The target is a nitroreductase from the Terrabacteria group.

Target sequence: MLYGAEHVKAYEDSDGETGYDWGDQGAKILILTTVGRKSGEQRKNPLIFREVEGGYAIVSSNGGAPSHPAWHHNLLADPNVKVQIKGDRFAARARVATAEERAKIWPQMVEVWPDYDTYTTRTDREIPIVILERA

Starting nanobody, the binder: EVQLQESGGGLVQAGGSLRLSCAASGRTDSIVLVGWFRQAPGKEREFVAEIIGLEGDTYYADSVKGRFTISRDNAKNTVYLQMNSLKPEDTAVYYCAARLSLKSREYYWGQGTQVTVSS

A model of the two together, with the target as the first chain:
Amino acid sequence: MLYGAEHVKAYEDSDGETGYDWGDQGAKILILTTVGRKSGEQRKNPLIFREVEGGYAIVSSNGGAPSHPAWHHNLLADPNVKVQIKGDRFAARARVATAEERAKIWPQMVEVWPDYDTYTTRTDREIPIVILERA
Amino acid sequence: EVQLQESGGGLVQAGGSLRLSCAASGRTDSIVLVGWFRQAPGKEREFVAEIIGLEGDTYYADSVKGRFTISRDNAKNTVYLQMNSLKPEDTAVYYCAARLSLKSREYYWGQGTQVTVSS
């Protein structure tokens, strides 16, 4: 079971030949690089994404934990991020989806990872969707 | 196909600790989630903890939060449940379970390991 830094390394070393596909319902993975809001160090995370109007959507689910993931806080502090999709590496600007955008995109994320609906039952916070726009 | 084998169960006094292991074999690269469940005599099987691939997020049932920790060793294809501050109410057969597919949401189950906490 690949996860975390091992997933990132396998993905980066293979341009996604290892680690791009997730599950059996068409989920795809990108590598997000954010800048740590206190340390200034780069942090890398493998995340499920879907292509949407104007960019790529990811979900700040943290498995339904009460707090947003650390990378969500990082991109709020510095929205200039890096993205890798297979061999394509590019700069992006992150923004939190509007309520209207979230309502449209959420079902698309559930289509490839239905547990996102389960995560909403685990926490009182509204789980955000982040849109990554090519810079 | 995935095969799961639990180990590490036993008899322990209240307040004690045990570490359960779940060794996975077969199509382990396809596993997206591993969970621990337990079943006490005469009760339905209940969720205890889970660890997800990707970011390694964990989630715990309220009854064990703060006392139990799920973790994994990818080199050994093994997931652990560290159980601290055990109570008689934790007495059960503990099962590990893995999901490979989202389509059916089916778990592949281990055979279970008995944990007995004496007062």

Residues are numbered sequentially along each chain as shown. Every structure here was computed, and each effect was judged by comparing a prediction model's interface scores, so nothing was measured.

The first variant carried L54A, in CDR2, the nanobody's second binding loop. The modelled interaction got much weaker. L54 had rested against the target's W22, I29 and I48, and its backbone had hydrogen-bonded to the backbone of G4. With A54, the model could no longer place the complex confidently. Alanine is probably too small to fill this greasy site. The starting design remained the working design.

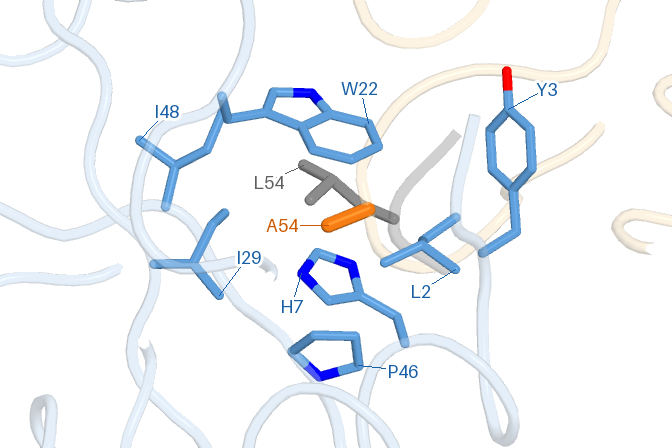
Close-up of L54A, with the old side chain in gray, the new one in orange and the target's L2, Y3, H7, W22, I29, P46 and I48 in blue. Only one of the repeated predictions is pictured each time, with dashes for its possible hydrogen bonds; only those that persist from model to model count as bonds in the text.

Next door in CDR2, the second variant made the edit G53A. It was expected to enhance affinity, and became the working design. G53 had only grazed the target's M1, L2, Y3 and W22; A53 touched the last three just as lightly, while the binder's R72 lost its contact with M1. The contacts explain little, though alanine's methyl may add a little nonpolar surface beside these residues.

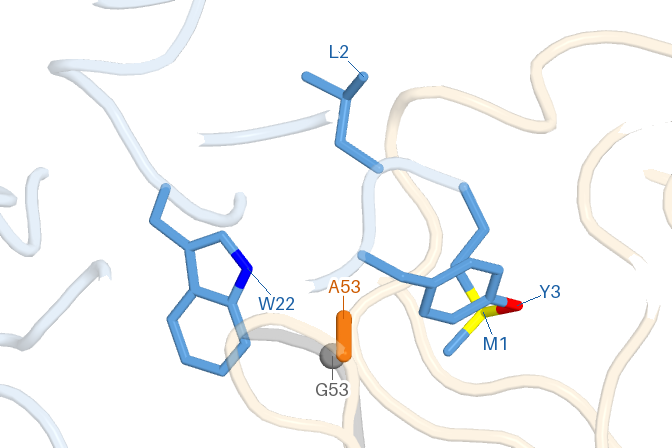
Close-up of G53A, with the target's M1, L2, Y3 and W22.

I52Q, also in CDR2, came next. The modelled interaction got weaker, so I52 stayed. I52 had lain against the target's aromatic W22 and Y119. Q52 hydrogen-bonded to Y119, but the binder's V32 and L102 lost contact with W22, and its R99 with W113. One new polar bond probably did not repay the lost nonpolar contact.

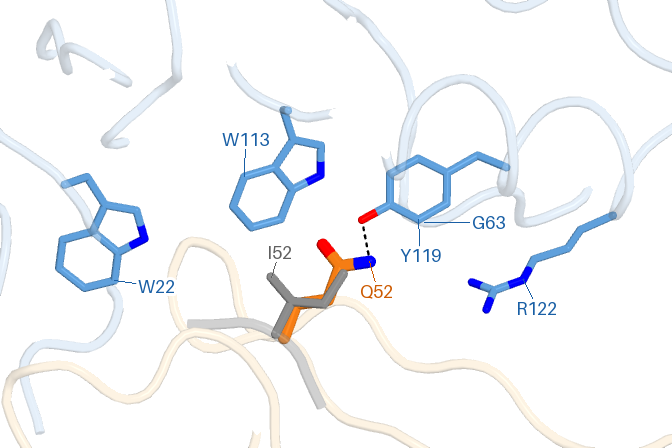
Close-up of I52Q, with the target's W22, G63, W113, Y119 and R122.

The fourth variant tested S101V, in CDR3, the third binding loop. It was expected to reduce affinity sharply and was dropped. S101 had made only slight contact with the target's D24, whereas V101 pressed against G23. Elsewhere, the binder's I52 lost W22, D57 lost G63 and R99 lost W113. A nonpolar side chain is probably a poor match for a spot beside a charged aspartate.

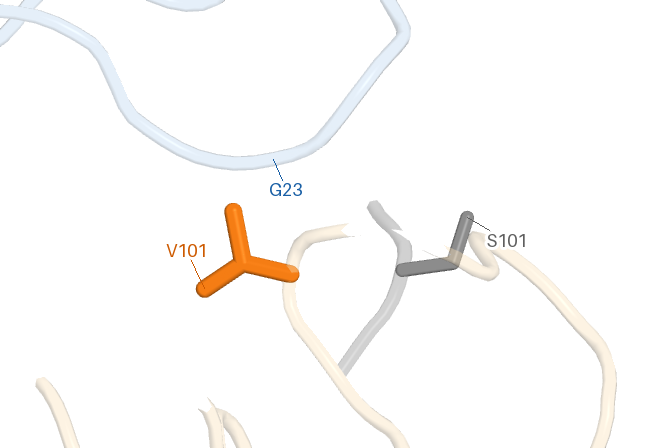
Close-up of S101V, with the old binder laid onto the new pose and the target's G23 drawn.

At D57, in CDR2, the edit was D57S. The modelled interaction got stronger, and S57 joined the working design. D57 had touched the target's N62 and G63 and hydrogen-bonded to the backbone of G63. S57 gave up G63 but hydrogen-bonded to N62. The binder's L54 also reached L47, and K103 reached P114, though I52 lost W22. A small, uncharged polar side chain seems to suit the neutral N62.

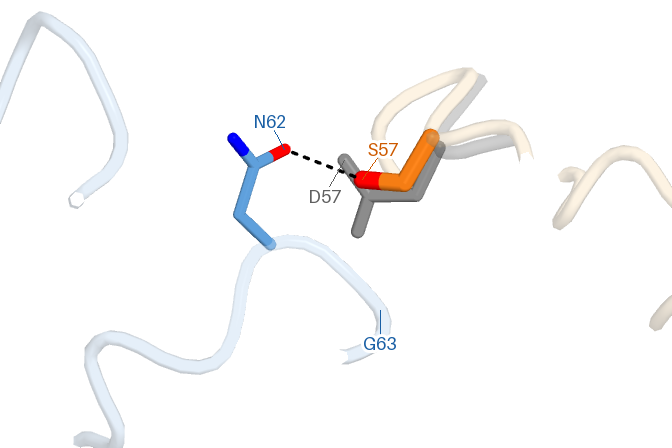
Close-up of D57S, with the target's N62 and G63.

One position earlier in CDR2, G56E replaced a glycine that had no lasting contact with the target. This variant was expected to enhance affinity and became the working design. E56 lay against the target's Y3 and G4, despite sitting near the like-charged E6. Around it, the binder's I51 met Y3, I52 regained W22, and A53 formed a backbone-to-backbone hydrogen bond with G4. These added contacts may outweigh the repulsion from E6.

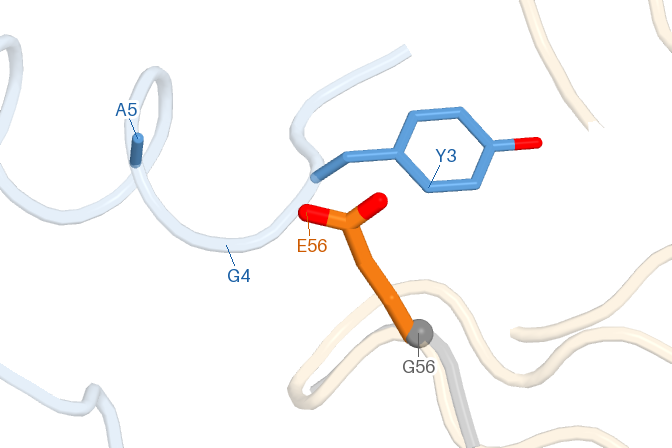
Close-up of G56E, with the target's Y3, G4 and A5.

The next variant carried L100V, in CDR3. The modelled interaction stayed about the same, so the working design did not change. Before and after, residue 100 made a backbone-to-backbone hydrogen bond with the target's D24. Since its side chain had no listed contact, trimming it probably mattered little.

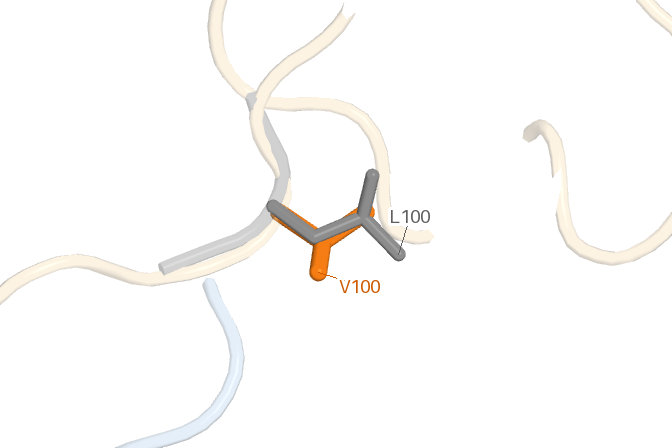
Close-up of L100V, where no target residue is close enough to be drawn.

Two edits then came together: I31S in CDR1, the first binding loop, and Y59H at the end of CDR2. The pair was expected to reduce affinity sharply and was set aside. S31 still touched the target's M1, as I31 had, and H59 kept Y59's contact with R122 while adding a hydrogen bond to it. Elsewhere, the binder's I52 lost W22 and S57 lost its hydrogen bond to N62. Serine's polarity may suit M1 poorly, but this variant cannot separate the two edits.

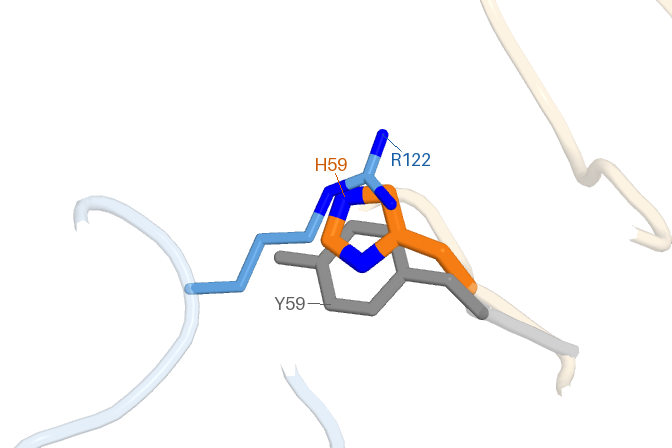
Close-up of Y59H, with the target's R122.

E55I, in CDR2, followed. The modelled interaction got much weaker, and E55 was retained. E55 had hydrogen-bonded to the target's W71 and rested against L47; I55 moved to N62 instead. The binder's S57 lost both its hydrogen bond and its contact with N62, while L54 gained H7. Isoleucine's side chain cannot hydrogen-bond, which probably accounts for part of the loss.

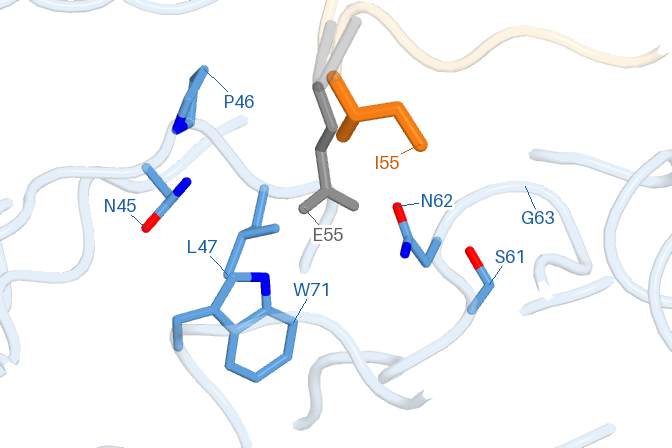
Close-up of E55I, with the target's N45, P46, L47, S61, N62, G63 and W71.

In CDR1, D29N left the modelled interaction about the same, so it was not adopted. Both D29 and N29 hydrogen-bonded to the backbone of the target's M1, and the only listed loss was the binder's K103 touching Q25. The negative charge at 29 is apparently not needed for the bond to M1.

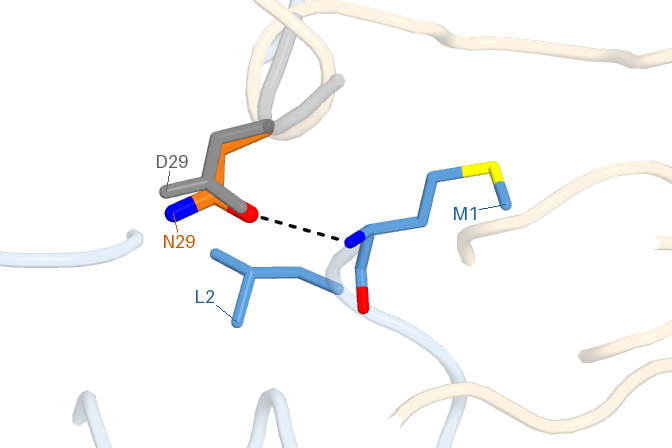
Close-up of D29N, with the target's M1 and L2.

The following variant paired D29N with S101D in CDR3. It was expected to enhance affinity, and both edits entered the working design. N29 kept its bond to the backbone of the target's M1 and also touched L2. S101 had hydrogen-bonded to D24; D101 bonded to Q25 instead, and the backbone of the binder's L102 gained a hydrogen bond to Q25 too. Because D29N alone had changed little, the gain probably depends on S101D, though S101D was not tried alone.

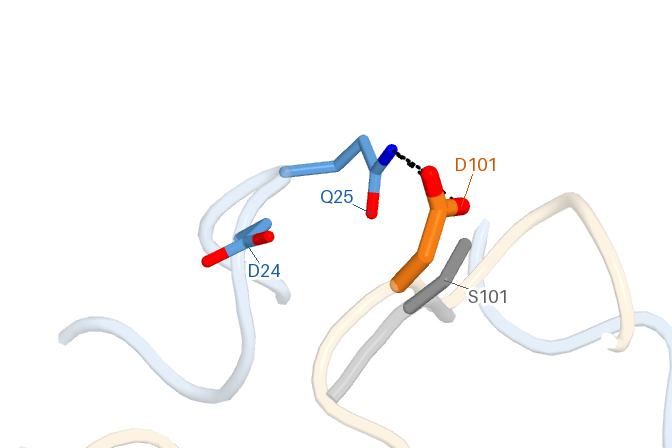
Close-up of S101D, with the target's D24 and Q25.

E56I returned to CDR2. The modelled interaction got weaker, so E56 stayed. I56 still lay against the target's Y3, also met G4, and removed the like charge near E6. Yet the binder's A53 lost its backbone bond with G4, R72 lost its salt bridge with E6, and N74 exchanged a bond to M1's backbone for one to E6. Isoleucine's contact with Y3 evidently did not make up for these losses.

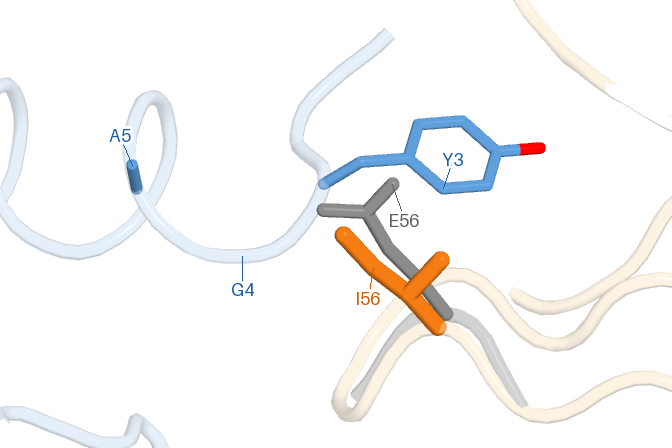
Close-up of E56I, with the target's Y3, G4 and A5.

Two CDR3 edits were then combined, K103Q and R105N. Together they were expected to reduce affinity sharply, and neither was kept. K103 had touched the target's Q25 and P114 and hydrogen-bonded to the backbone of E111; R105 had formed a salt bridge with D115 and a hydrogen bond to T118. Neither replacement held a lasting contact. Losing two positive charges near acidic residues is a likely cause, but the pair does not show which edit mattered more.

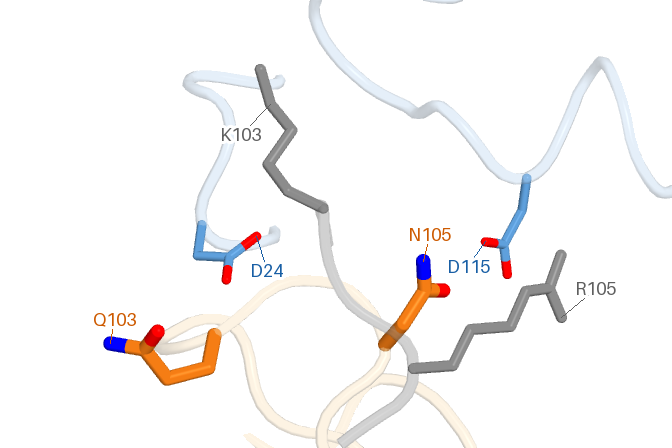
Close-up of K103Q and R105N, with the old binder laid onto the new pose and the target's D24 and D115 drawn.

Another pair joined I31L in CDR1 to E50D in CDR2. The modelled interaction got much weaker, and the working design was unchanged. L31 still touched the target's M1, and D50 kept E50's salt bridge with R122. The losses lay elsewhere: the binder's R27 lost its salt bridge with D24, N29 its bond to M1's backbone, and I52 its contact with W22. The direct contacts do not explain the drop, nor do they assign it to either edit.

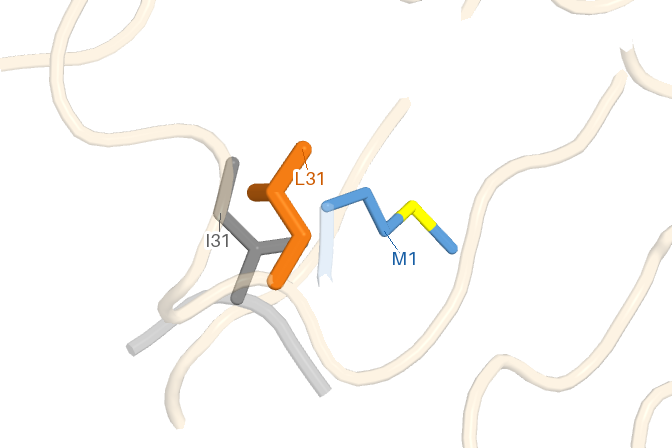
Close-up of I31L, with the target's M1.

R105K tested the CDR3 arginine alone. The modelled interaction remained about the same, and R105 stayed in place. R105 had its salt bridge with the target's D115 and its hydrogen bond to T118, while K105 only brushed both. Lysine keeps the positive charge, which may be enough near D115.

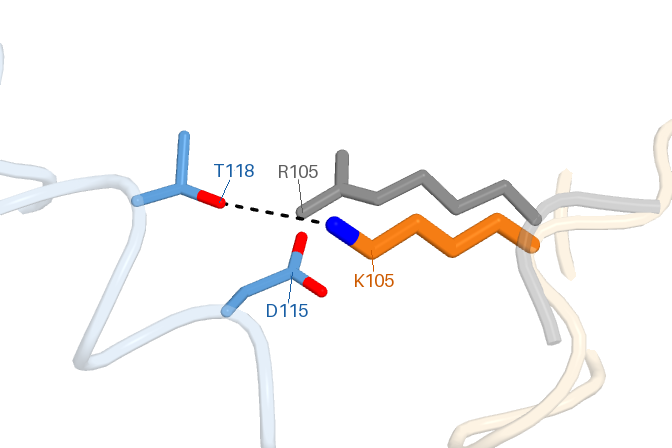
Close-up of R105K, with the target's D115 and T118.

E56Q, in CDR2, kept nearly the same size but removed the charge. It was expected to reduce affinity sharply, and E56 was kept. Q56 still touched the target's Y3 and G4, without the like charge near E6. However, the binder's A53 again lost its backbone bond with G4, and E55 left L47 and W71 for S61 and the backbone of G63. Why so mild a swap should cost so much is not clear from the contacts.

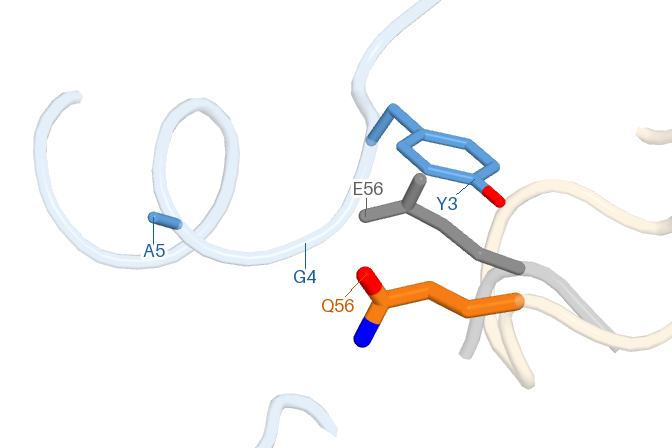
Close-up of E56Q, with the target's Y3, G4 and A5.

Then came E55L, again in CDR2. The modelled interaction got weaker, and E55 stayed. As in the isoleucine variant, residue 55 lost the target's L47 and its hydrogen bond to W71, touching N62 instead, and the binder's S57 lost its bond to N62. Leucine, too, has no side-chain group able to replace the bond to W71.

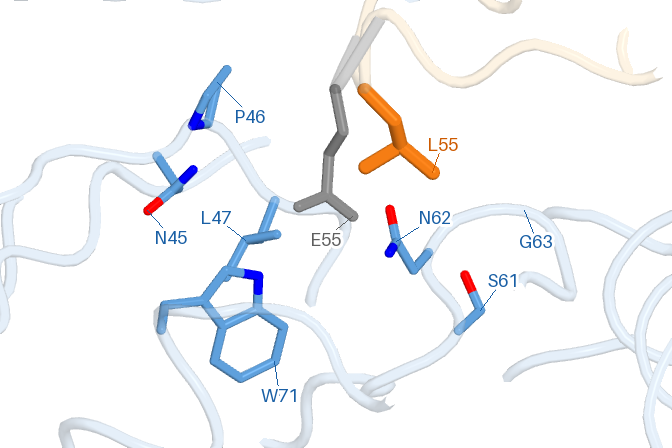
Close-up of E55L, with the target's N45, P46, L47, S61, N62, G63 and W71.

The last variant made the edit L102F, in CDR3. It was expected to reduce affinity sharply and was rejected. L102 had nestled among the target's W22, G23, Q25, A27 and W113, with a backbone hydrogen bond to Q25. F102 kept W22, A27 and W113 and gained I48, but lost G23, Q25 and that bond. The larger aromatic ring probably fits this site less well.

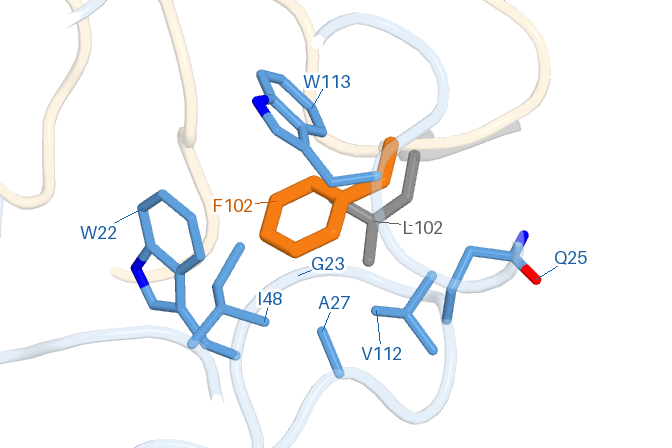
Close-up of L102F, with the target's W22, G23, Q25, A27, I48, V112 and W113.

The overall best was therefore the working design carrying G53A, D57S, G56E, D29N and S101D, with a much stronger modelled interaction than the starting nanobody.

Final design: EVQLQESGGGLVQAGGSLRLSCAASGRTNSIVLVGWFRQAPGKEREFVAEIIALEESTYYADSVKGRFTISRDNAKNTVYLQMNSLKPEDTAVYYCAARLDLKSREYYWGQGTQVTVSS

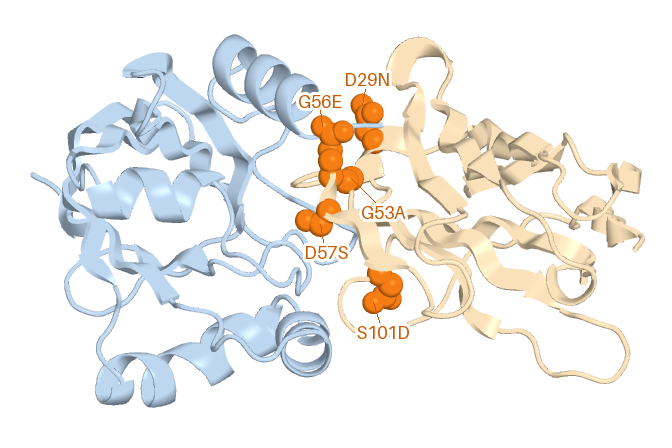
The whole final complex, with the target in pale blue, the binder in pale orange and the side chains that differ from the start as orange spheres.

For this target, the predictions favor a nonpolar core on the binder. L54 and L102 sit around the target's W22, and I52 bridges W22 and Y119. Leucine did better than alanine at 54 and than phenylalanine at 102, and isoleucine better than glutamine at 52.

Around that core, polar side chains need to match their neighbors. Position 55 favors glutamate, which can hydrogen-bond to W71; both isoleucine and leucine weakened the model. Position 57 favors serine over aspartate beside N62. Position 56 favors glutamate over glycine, isoleucine and glutamine, although it sits near the target's E6 and the reason remains uncertain. At 53, alanine was preferred to glycine.

In CDR3, avoid valine at 101; aspartate there looks favorable near Q25, though it was tested only alongside N29. Position 105 tolerates arginine or lysine, which suggests that a positive charge near D115 is what counts. It is prudent to keep K103 as well, though its own share was never isolated. The same caution covers I31, E50 and Y59, which were changed only in pairs that weakened the model. Position 100 accepts leucine or valine, and position 29 accepts aspartate or asparagine.